Q: The target is bacterial 6,7-dimethyl-8-ribityllumazine synthase, with this sequence: MKDLKIELGTIMCSERLPRVAVVVSKTNEFVTAKLLEGALSELHDIGEVTVIEVAGAFEITAASAIAFERGFDGVVALGAVIRGDTPHFDYICQAVTIGLTELSAKGKIITFGILTADNVGQAIERAGGAMGNKGAEAAKALLQLISAKQRLEMRMKHDAA

The starting antibody Fv is: VH: EVQLQQPGPVLVKPGPSVKISCKASGFTLTGGATHWVKQSHGKSLEWIGLVDDDTGGAYYNQQFKGKATLTVDTSSSTAYMDLNSLTSEDSAVYYCTRILELLTGFSVWGTGTTVTVSS VL: QIVLTQSPALMAASPGEKVTITCSVSSSDGNYIMHWYQQKSETSPKPWIYGTSNLASGVPVRFSGSGSGTSYSLTISSMEAEDAATYYCQQGVAFPKTFGGGTKLEIK

This is the structural model for those sequences.
Amino acid sequence: MKDLKIELGTIMCSERLPRVAVVVSKTNEFVTAKLLEGALSELHDIGEVTVIEVAGAFEITAASAIAFERGFDGVVALGAVIRGDTPHFDYICQAVTIGLTELSAKGKIITFGILTADNVGQAIERAGGAMGNKGAEAAKALLQLISAKQRLEMRMKHDAA
Amino acid sequence: EVQLQQPGPVLVKPGPSVKISCKASGFTLTGGATHWVKQSHGKSLEWIGLVDDDTGGAYYNQQFKGKATLTVDTSSSTAYMDLNSLTSEDSAVYYCTRILELLTGFSVWGTGTTVTVSS
Amino acid sequence: QIVLTQSPALMAASPGEKVTITCSVSSSDGNYIMHWYQQKSETSPKPWIYGTSNLASGVPVRFSGSGSGTSYSLTISSMEAEDAATYYCQQGVAFPKTFGGGTKLEIK
């Protein structure tokens, strides 16, 4: 697992700056690089952002779980699976979806910019093309969830006083 | 040693086509794509398109649809670009390039092929 | 598509001078991730600055990158003769990937 740290600008947060990991698969890098750039462009003003590169879509779940064990406050999961000549496409899509949904159901703040596409054109159009950038969308959603959690925690402190 | 090797300068006449190779060595063509970039004299770099190693699917900058055709032969670790209907405006240096590390942008560049279309 | 406008197109600097090259983005929406490449005569572009502010391997620490929104820059804190080259910015957030027009930097 390759761990890259990018220092982005600091954002205004309630008490401490969140630590965010961006877990990105290298498979279909021509798509996932654009998803990564989209996500990082939205994470400009938050605290620590760490990029974790994994070999393929199967490794995203494990790397995301490891990031949470290491105290990251949120994970953006990025990947691309493009249909080939084999049945592996369907199995990969199912396995990744189940694994990431399990983390989310346990209350882990994780969002998905994982593209499943029938061809290269579909993938590109969702990675900065006509359909927007799914990596950027996942990052925006992550920030909204982190903000919501912080507001709930502050409200609970106030109510207990 | 990671390299993308391209042929040397090519002088061609207007009208026919030219095919430029991009041979990879020091790494395997899997799970990624080869990109192509045009650099005209006195002009900036222009992204032409890409071809996916695994599917052979290509995707083009709209400005180059119909002009360029991108293919890949993974058994020989070589990507190709065909330029058709050559005119003097196609005279440029053409690069192949790849992203080897996601964050760094275009990590490795080919040696470049100068195409001169002479009437 | 996103147009990147570099300024200046051509400049010269004496050894020791501070150099700043700018790259402006045509869209006002959000932020971008800006890459920079150095190209010397008769050679391929080299990765120079990536992810807006990170130096590529082997790039001297006198170089830095910064920016957000529609304005990004490459800065050389103290010009050296070997820094004479053309510098290109590049974005990949929006499709298609686009490059700036280049800034040719000469040594005085």
């Amino acid at each position: 697992m390759k761990d890259l740290k990018i220092e982005l600008g600091t954002i205004m947060c309630s008490e401490r700056l969140p630590r965010v990991a961006v877990v990105v698969s290298k498979t279909n890098e021509f798509v996932t690089a654009k998803l990564l750039e989209g996500a990082l462009s939205e994470l400009h003003d938050i605290g620590e952002v760490t990029v974790i590169e994994v070999a393929g879509a199967f490794e995203i779940t494990a790397a995301s779980a490891i990031a949470f064990e290491r105290g990251f406050d949120g994970v953006v999961a990025l990947g691309a699976v493009i249909r080939g000549d084999t049945p592996h496409f369907d199995y990969i899509c199912q396995a990744v979806t189940i694994g990431l949904t399990e983390l989310s159901a346990k209350g882990k703040i994780i969002t998905f910019g994982i593209l499943t596409a029938d061809n290269v054109g579909q993938a590109i159009e969702r990675a900065g093309g006509a359909m927007g950038n799914k990596g950027a969308e996942a990052a925006k959603a992550l920030l909204q969830l982190i903000s919501a959690k912080q507001r709930l925690e502050m409200r609970m402190k106030h109510d207990a006083a | 040693e990671v390299q993308l090797q391209q042929p040397g300068p090519v002088l061609v006449k207007p009208g026919p086509s030219v095919k430029i190779s991009c041979k990879a060595s020091g790494f395997t063509l899997t799970g990624g794509a080869t990109h192509w970039v045009k650099q005209s004299h006195g002009k900036s770099l222009e992204w032409i398109g890409l071809v996916d190693d695994d599917t052979g699917g290509a995707y083009y900058n709209q400005q180059f649809k119909g002009k360029a055709t991108l293919t890949v032969d993974t058994s020989s670790s070589t990507a190709y670009m065909d330029l058709n209907s050559l005119t003097s405006e196609d005279s440029a240096v053409y690069y192949c390039t790849r992203i080897l590390e996601l964050l760094t942008g275009f990590s490795v560049w080919g040696t470049g092929t100068t195409v001169t279309v002479s009437s | 598509q996103i147009v990147l406008t570099q300024s200046p197109a051509l400049m010269a600097a004496s050894p020791g001078e501070k150099v700043t090259i700018t790259c402006s983005v045509s869209s006002s929406d959000g932020n971008y991730i800006m890459h920079w490449y150095q190209q010397k005569s008769e050679t391929s572009p080299k990765p120079w600055i990536y992810g807006t502010s990170n130096l590529a391997s082997g790039v001297p620490v006198r170089f830095s990158g910064s920016g957000s929104g529609t304005s990004y820059s490459l800065t050389i804190s103290s010009m050296e003769a070997e820094d004479a080259a053309t510098y290109y910015c590049q974005q990949g957030v929006a499709f298609p990937k686009t490059f700036g027009g280049g800034t040719k930097l000469e040594i005085k």

A: All structures and outcomes here are computed predictions, with no measurements behind them.

Q: Numbering runs sequentially along each chain, with H: and L: marking the binder's heavy and light chains. The first swap is L:p.Lys97Arg in CDR-L3, where the lysine rests against target Lys34. What happens?

A: Predicted affinity is higher, so this variant becomes the reference, the design to build on and compare against. The arginine also rests against target Lys34 and keeps the positive charge, so the contacts do not explain the gain.

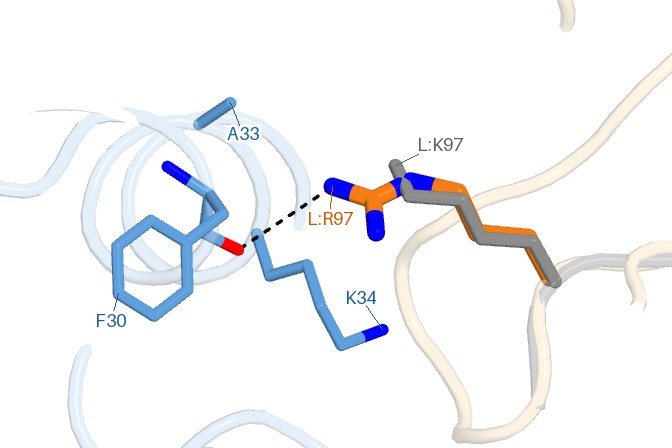
L:p.Lys97Arg is shown with the old side chain in gray, the new one in orange, and target Phe30, Ala33 and Lys34 in blue. Dashes in these pictures mark polar contacts in a single prediction; the text goes by what most predictions agree on, which may be fewer bonds.

Q: In CDR-H3, H:Glu101 only grazes target Glu53. What does H:p.Glu101Asn do?

A: It lowers predicted affinity sharply, and the glutamate stays. The variant cannot be placed reliably on the target. So faint a contact hardly accounts for this, though the glutamate may matter to the loop's shape or charge.

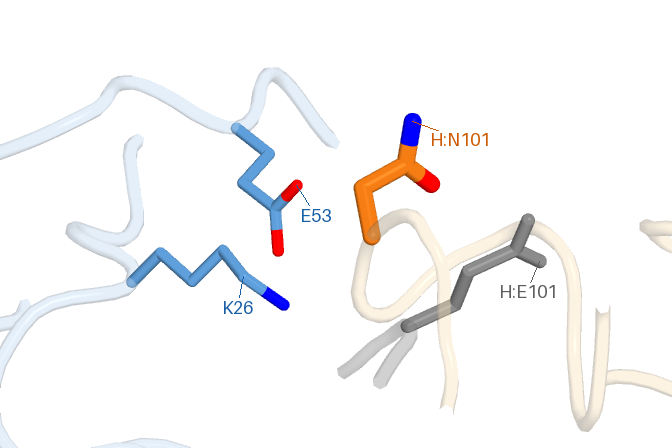
H:p.Glu101Asn appears beside target Lys26 and Glu53.

Q: The backbone of L:Gly92 hydrogen-bonds to target Lys34 and Glu37, while L:Arg97 leans on that same lysine. How does pairing L:p.Gly92Leu with L:p.Arg97Phe in CDR-L3 turn out?

A: Predicted affinity is far lower, and neither swap is kept. No dependable binding arrangement emerges. Two bulky hydrophobic groups may suit this charged patch poorly, but their effects cannot be separated.

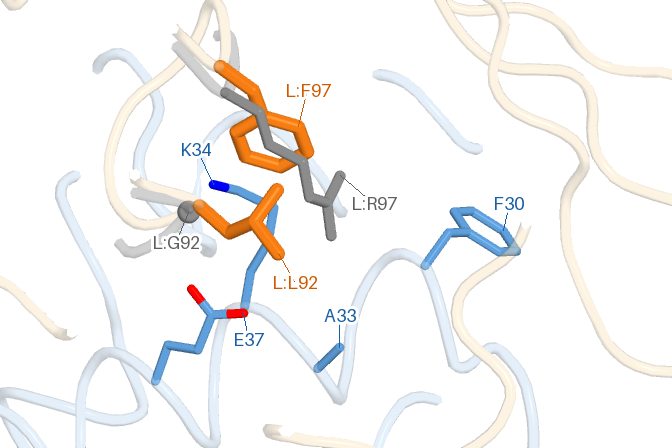
L:p.Gly92Leu and L:p.Arg97Phe are overlaid on the reference pose, near target Phe30, Ala33, Lys34 and Glu37.

Q: H:Asp52 in CDR-H2 lies against target Phe30 and Val120, close to the like charge of target Asp85. What about H:p.Asp52Val?

A: That brings a large drop in predicted affinity, so the reference stands. The variant's position on the target is uncertain. Valine would remove the charge repulsion, but the aspartate may support its own loop in a way that a branched, nonpolar residue cannot.

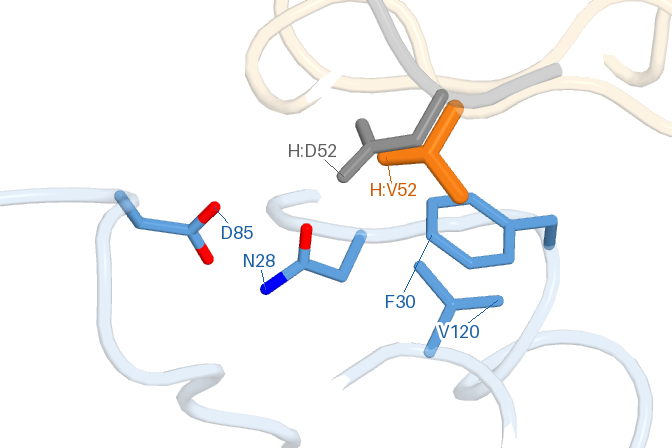
H:p.Asp52Val is laid onto the reference pose, with target Asn28, Phe30, Asp85 and Val120.

Q: In CDR-L3, L:Phe95 contacts target Lys34 and Ile124 and shares a backbone hydrogen bond with target Gly128. How does L:p.Phe95Leu fare?

A: Its predicted affinity is much lower, and phenylalanine is retained. There is no trustworthy pose to inspect. Since leucine is also hydrophobic, the ring's size and flat shape probably count.

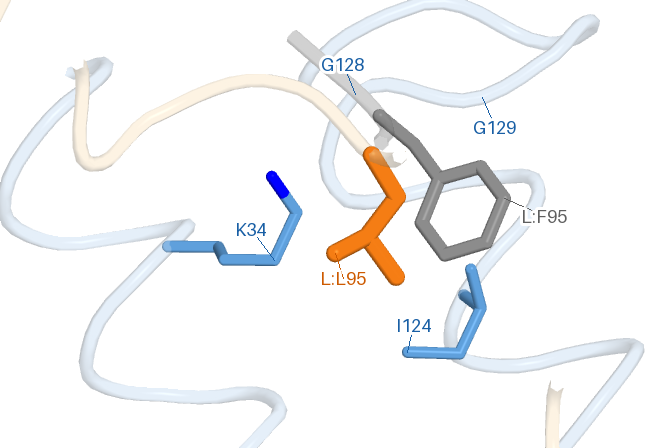
L:p.Phe95Leu is superimposed on the reference pose, among target Lys34, Ile124, Gly128 and Gly129.

Q: H:Tyr59 in CDR-H2 covers target Gly121 and Ile124. What follows from H:p.Tyr59Ser?

A: Predicted affinity falls steeply, and the swap is dropped. Again the complex cannot be modelled with confidence. Serine is probably too short to cover this stretch of target helix.

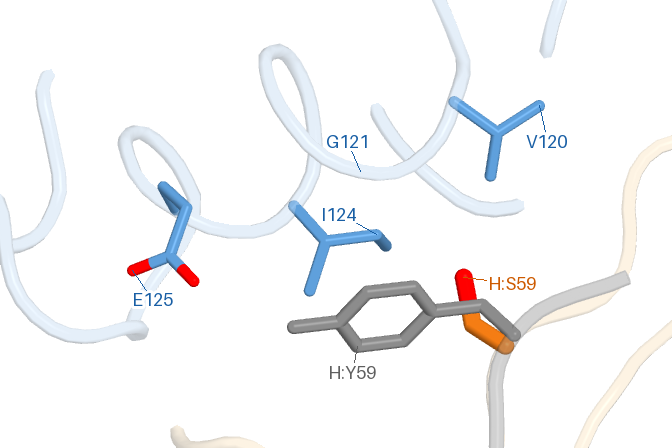
H:p.Tyr59Ser is overlaid on the reference pose, by target Val120, Gly121, Ile124 and Glu125.

Q: L:Gly30 in CDR-L1 has no consistent target contact, and L:Arg97 sits against target Lys34. What comes of L:p.Gly30Arg together with L:p.Arg97Glu?

A: The pair gives higher predicted affinity and becomes the new reference. L:Glu97 forms a salt bridge with target Lys34, while L:Arg30 just brushes target Ser41 and Ala136. Nearby packing also adjusts, with H:Leu103 reaching target Leu40 and L:Val93 leaving target Gly38. Replacing a like charge with an opposite one beside the lysine is a plausible cause, though neither swap is tested alone.

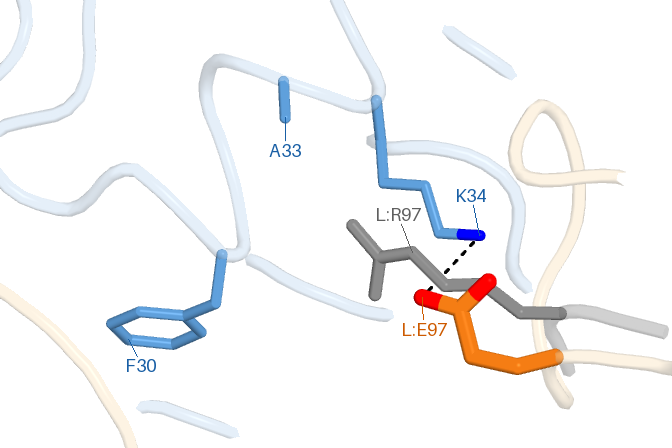
L:p.Arg97Glu is drawn with target Phe30, Ala33 and Lys34.

Q: L:Val93 in CDR-L3 touches target Glu37, and its backbone hydrogen-bonds to target Asn133. What is the effect of L:p.Val93Tyr?

A: Predicted affinity is about the same, so valine stays. The tyrosine makes a backbone hydrogen bond to target Glu37 and lies against target Gly38 and Asn133, while L:Phe95 loses its packing against target Gly128. The gains and losses may cancel.

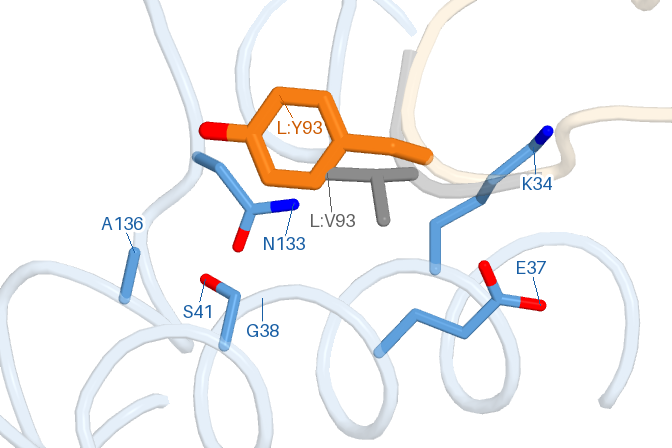
L:p.Val93Tyr appears among target Lys34, Glu37, Gly38, Ser41, Asn133 and Ala136.

Q: H:Gly31 in CDR-H1 hydrogen-bonds to target Asn28, backbone to backbone. What about H:p.Gly31Ala?

A: It leaves predicted affinity essentially unchanged and is not carried forward. Alanine keeps the bond and adds contact with target Thr27. A methyl group seems to fit without contributing much.

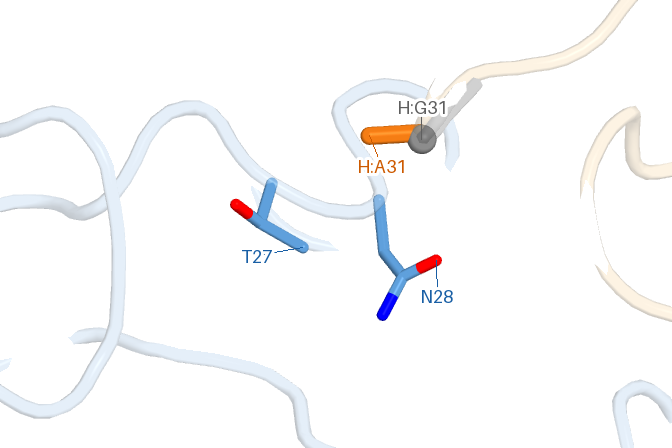
H:p.Gly31Ala is shown beside target Thr27 and Asn28.

Q: And H:p.Gly31Asn, at that same glycine bonded to target Asn28?

A: Here predicted affinity is far lower, so glycine remains. The asparagine loses that bond and only skims target Lys26 and Glu29. Backbone hydrogen bonds from H:Ala33 to target Glu29 and from H:Leu100 to target Lys26 disappear too. The site probably has room for alanine but not for this larger, polar group.

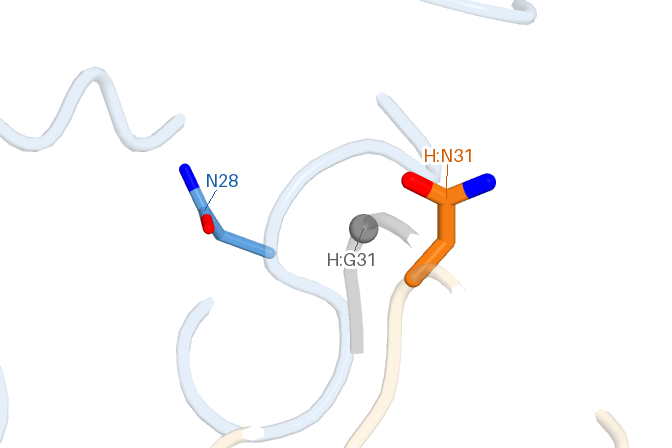
H:p.Gly31Asn is shown with target Asn28.

Q: H:Tyr59 now hydrogen-bonds to target Glu125 besides covering Gly121 and Ile124. In CDR-H3, H:Leu102 nestles among target Val24, Glu29, Ala33 and Glu53. How do H:p.Tyr59Trp and H:p.Leu102Met do together?

A: They lower predicted affinity, and both are set aside. Tryptophan keeps only the contact with target Ile124. Methionine gains target Lys26 and Leu36 but loses Glu53. Despite some new contacts elsewhere, H:Gly31 and H:Ala33 lose their backbone bonds to the target, which may explain the decline. Either swap could be responsible.

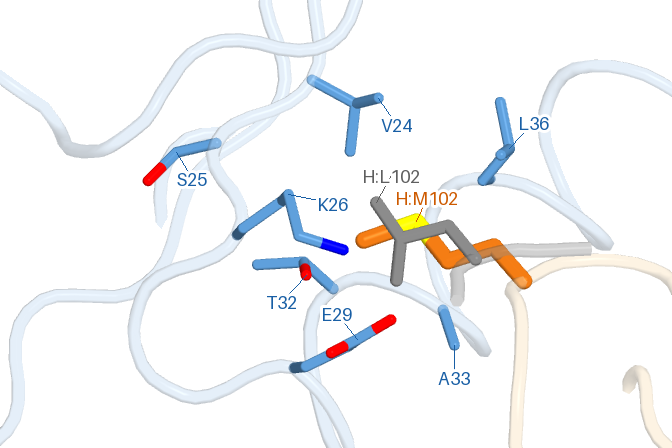
H:p.Leu102Met is drawn with target residues including Val24, Lys26, Glu29, Ala33 and Leu36.

Q: L:Ile33 in CDR-L1 presses against target Glu37 and Leu40. What does L:p.Ile33Pro give?

A: Much lower predicted affinity, so isoleucine is kept. Proline still meets target Glu37 but trades Leu40 for Ser41. Losing a hydrophobic partner may hurt, as may proline's constraint on the backbone.

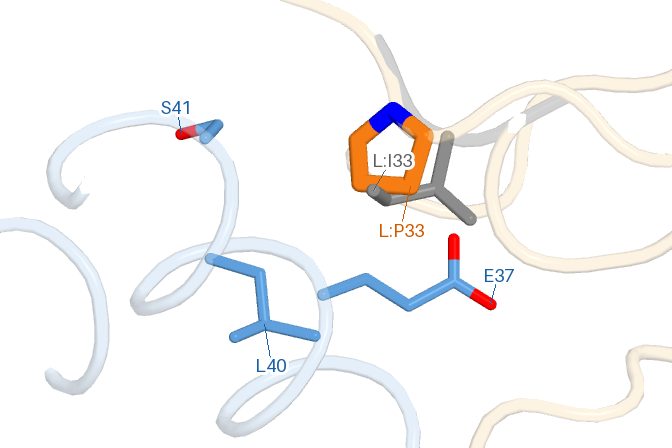
L:p.Ile33Pro appears next to target Glu37, Leu40 and Ser41.

Q: Suppose H:p.Tyr59Arg, facing target Gly121, Ile124 and Glu125, is combined with L:p.Ile33Tyr, facing target Glu37 and Leu40. What then?

A: Predicted affinity holds roughly level, and the reference is unchanged. L:Tyr33 keeps both of the isoleucine's partners, whereas H:Arg59 keeps only target Ile124. H:Thr55 picks up target Gly84, and H:Leu103 loses target Leu40. Both sites may accept other large side chains, although one swap could be offsetting the other.

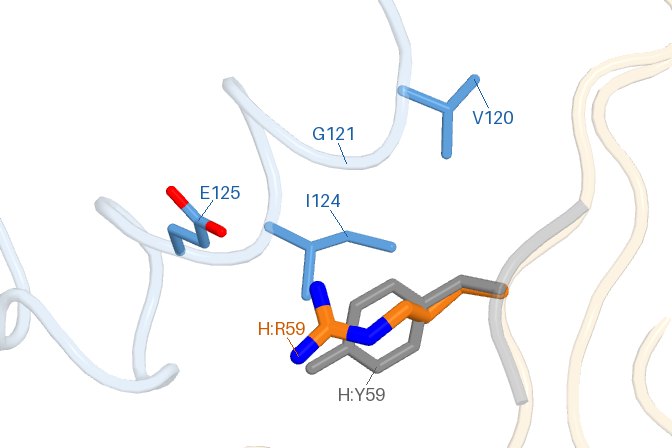
H:p.Tyr59Arg is shown with target Val120, Gly121, Ile124 and Glu125.

Q: Back at L:Val93, with its contacts to target Glu37 and Asn133, how does L:p.Val93Glu compare?

A: Predicted affinity is lower by a wide margin, and the variant is discarded. The glutamate finds no lasting contact and the binder shifts, losing heavy-chain contacts with target Asn28 and Glu29. Since the larger, neutral tyrosine is tolerated, repulsion from target Glu37 is a likelier cause than size.

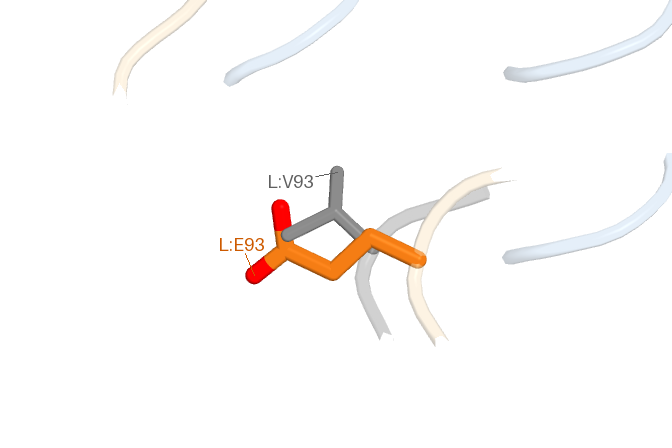
L:p.Val93Glu is shown with the reference binder laid onto the new pose and no target residue near enough to draw.

Q: H:Leu50 in CDR-H2 contacts target Phe30 and Ile124, and the backbone of L:Gly92 hydrogen-bonds to target Lys34. What happens with H:p.Leu50Phe plus L:p.Gly92Lys?

A: This variant has lower predicted affinity and is not adopted. H:Phe50 keeps target Phe30 but exchanges Ile124 for Val120. L:Lys92 retains its backbone bond and leans on target Glu37. Other contacts form, but H:Gly31 loses its bond to target Asn28 and H:Ile99 leaves target Glu29. Added bulk at either site may disturb the fit.

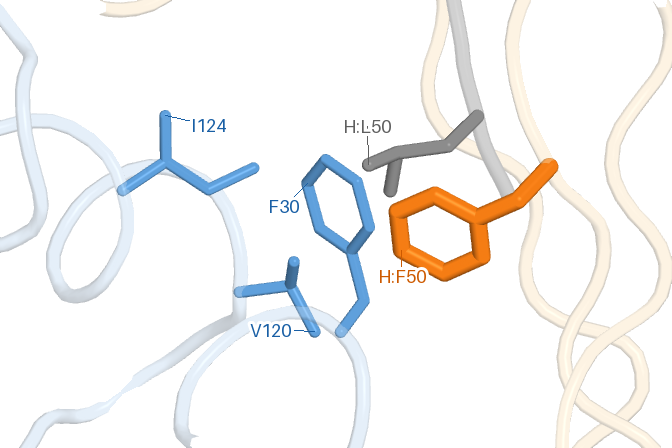
H:p.Leu50Phe is drawn beside target Phe30, Val120 and Ile124.

Q: Which design is best overall?

A: The one carrying L:p.Gly30Arg and L:p.Lys97Glu relative to the start. Its predicted affinity is far higher than the starting design's, and its interface is modelled with confidence.

Its sequence is: VH: EVQLQQPGPVLVKPGPSVKISCKASGFTLTGGATHWVKQSHGKSLEWIGLVDDDTGGAYYNQQFKGKATLTVDTSSSTAYMDLNSLTSEDSAVYYCTRILELLTGFSVWGTGTTVTVSS VL: QIVLTQSPALMAASPGEKVTITCSVSSSDRNYIMHWYQQKSETSPKPWIYGTSNLASGVPVRFSGSGSGTSYSLTISSMEAEDAATYYCQQGVAFPETFGGGTKLEIK

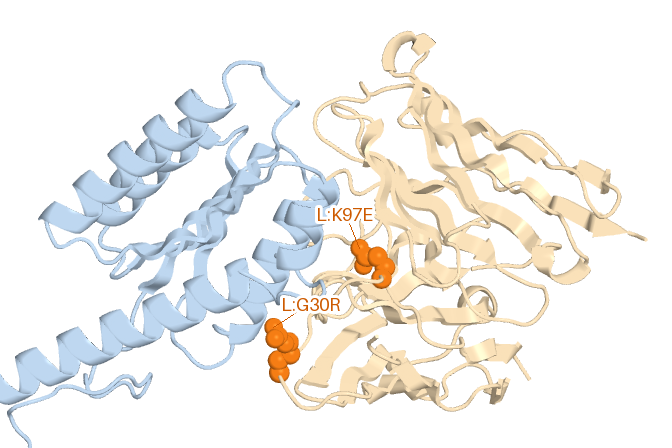
The whole final complex is shown with the target in pale blue, the binder in pale orange, and the side chains changed by L:p.Gly30Arg and L:p.Lys97Glu as orange spheres.

Q: What does this target want from a binder?

A: The predictions favor a glutamate at L:97 facing target Lys34, together with arginine at L:30. They also favor broad packing around target Phe30 and Ile124, supplied by H:Leu50, the ring of L:Phe95 and a large residue such as tyrosine at H:59. Along the target helix bearing Ala33 and Leu40, the best design uses the hydrophobic H:Leu102, H:Leu103 and L:Ile33. Glycine or alanine at H:31 allows the backbone bond to target Asn28, which several variants with lower predicted affinity lose.

They disfavor a negative charge at L:93 near target Glu37, proline at L:33, asparagine at H:31, serine at H:59 and leucine at L:95. Glycine is the safer choice at L:92, though larger residues appear there only in paired swaps. H:Asp52 and H:Glu101 are also worth keeping, even though their contacts do not show why.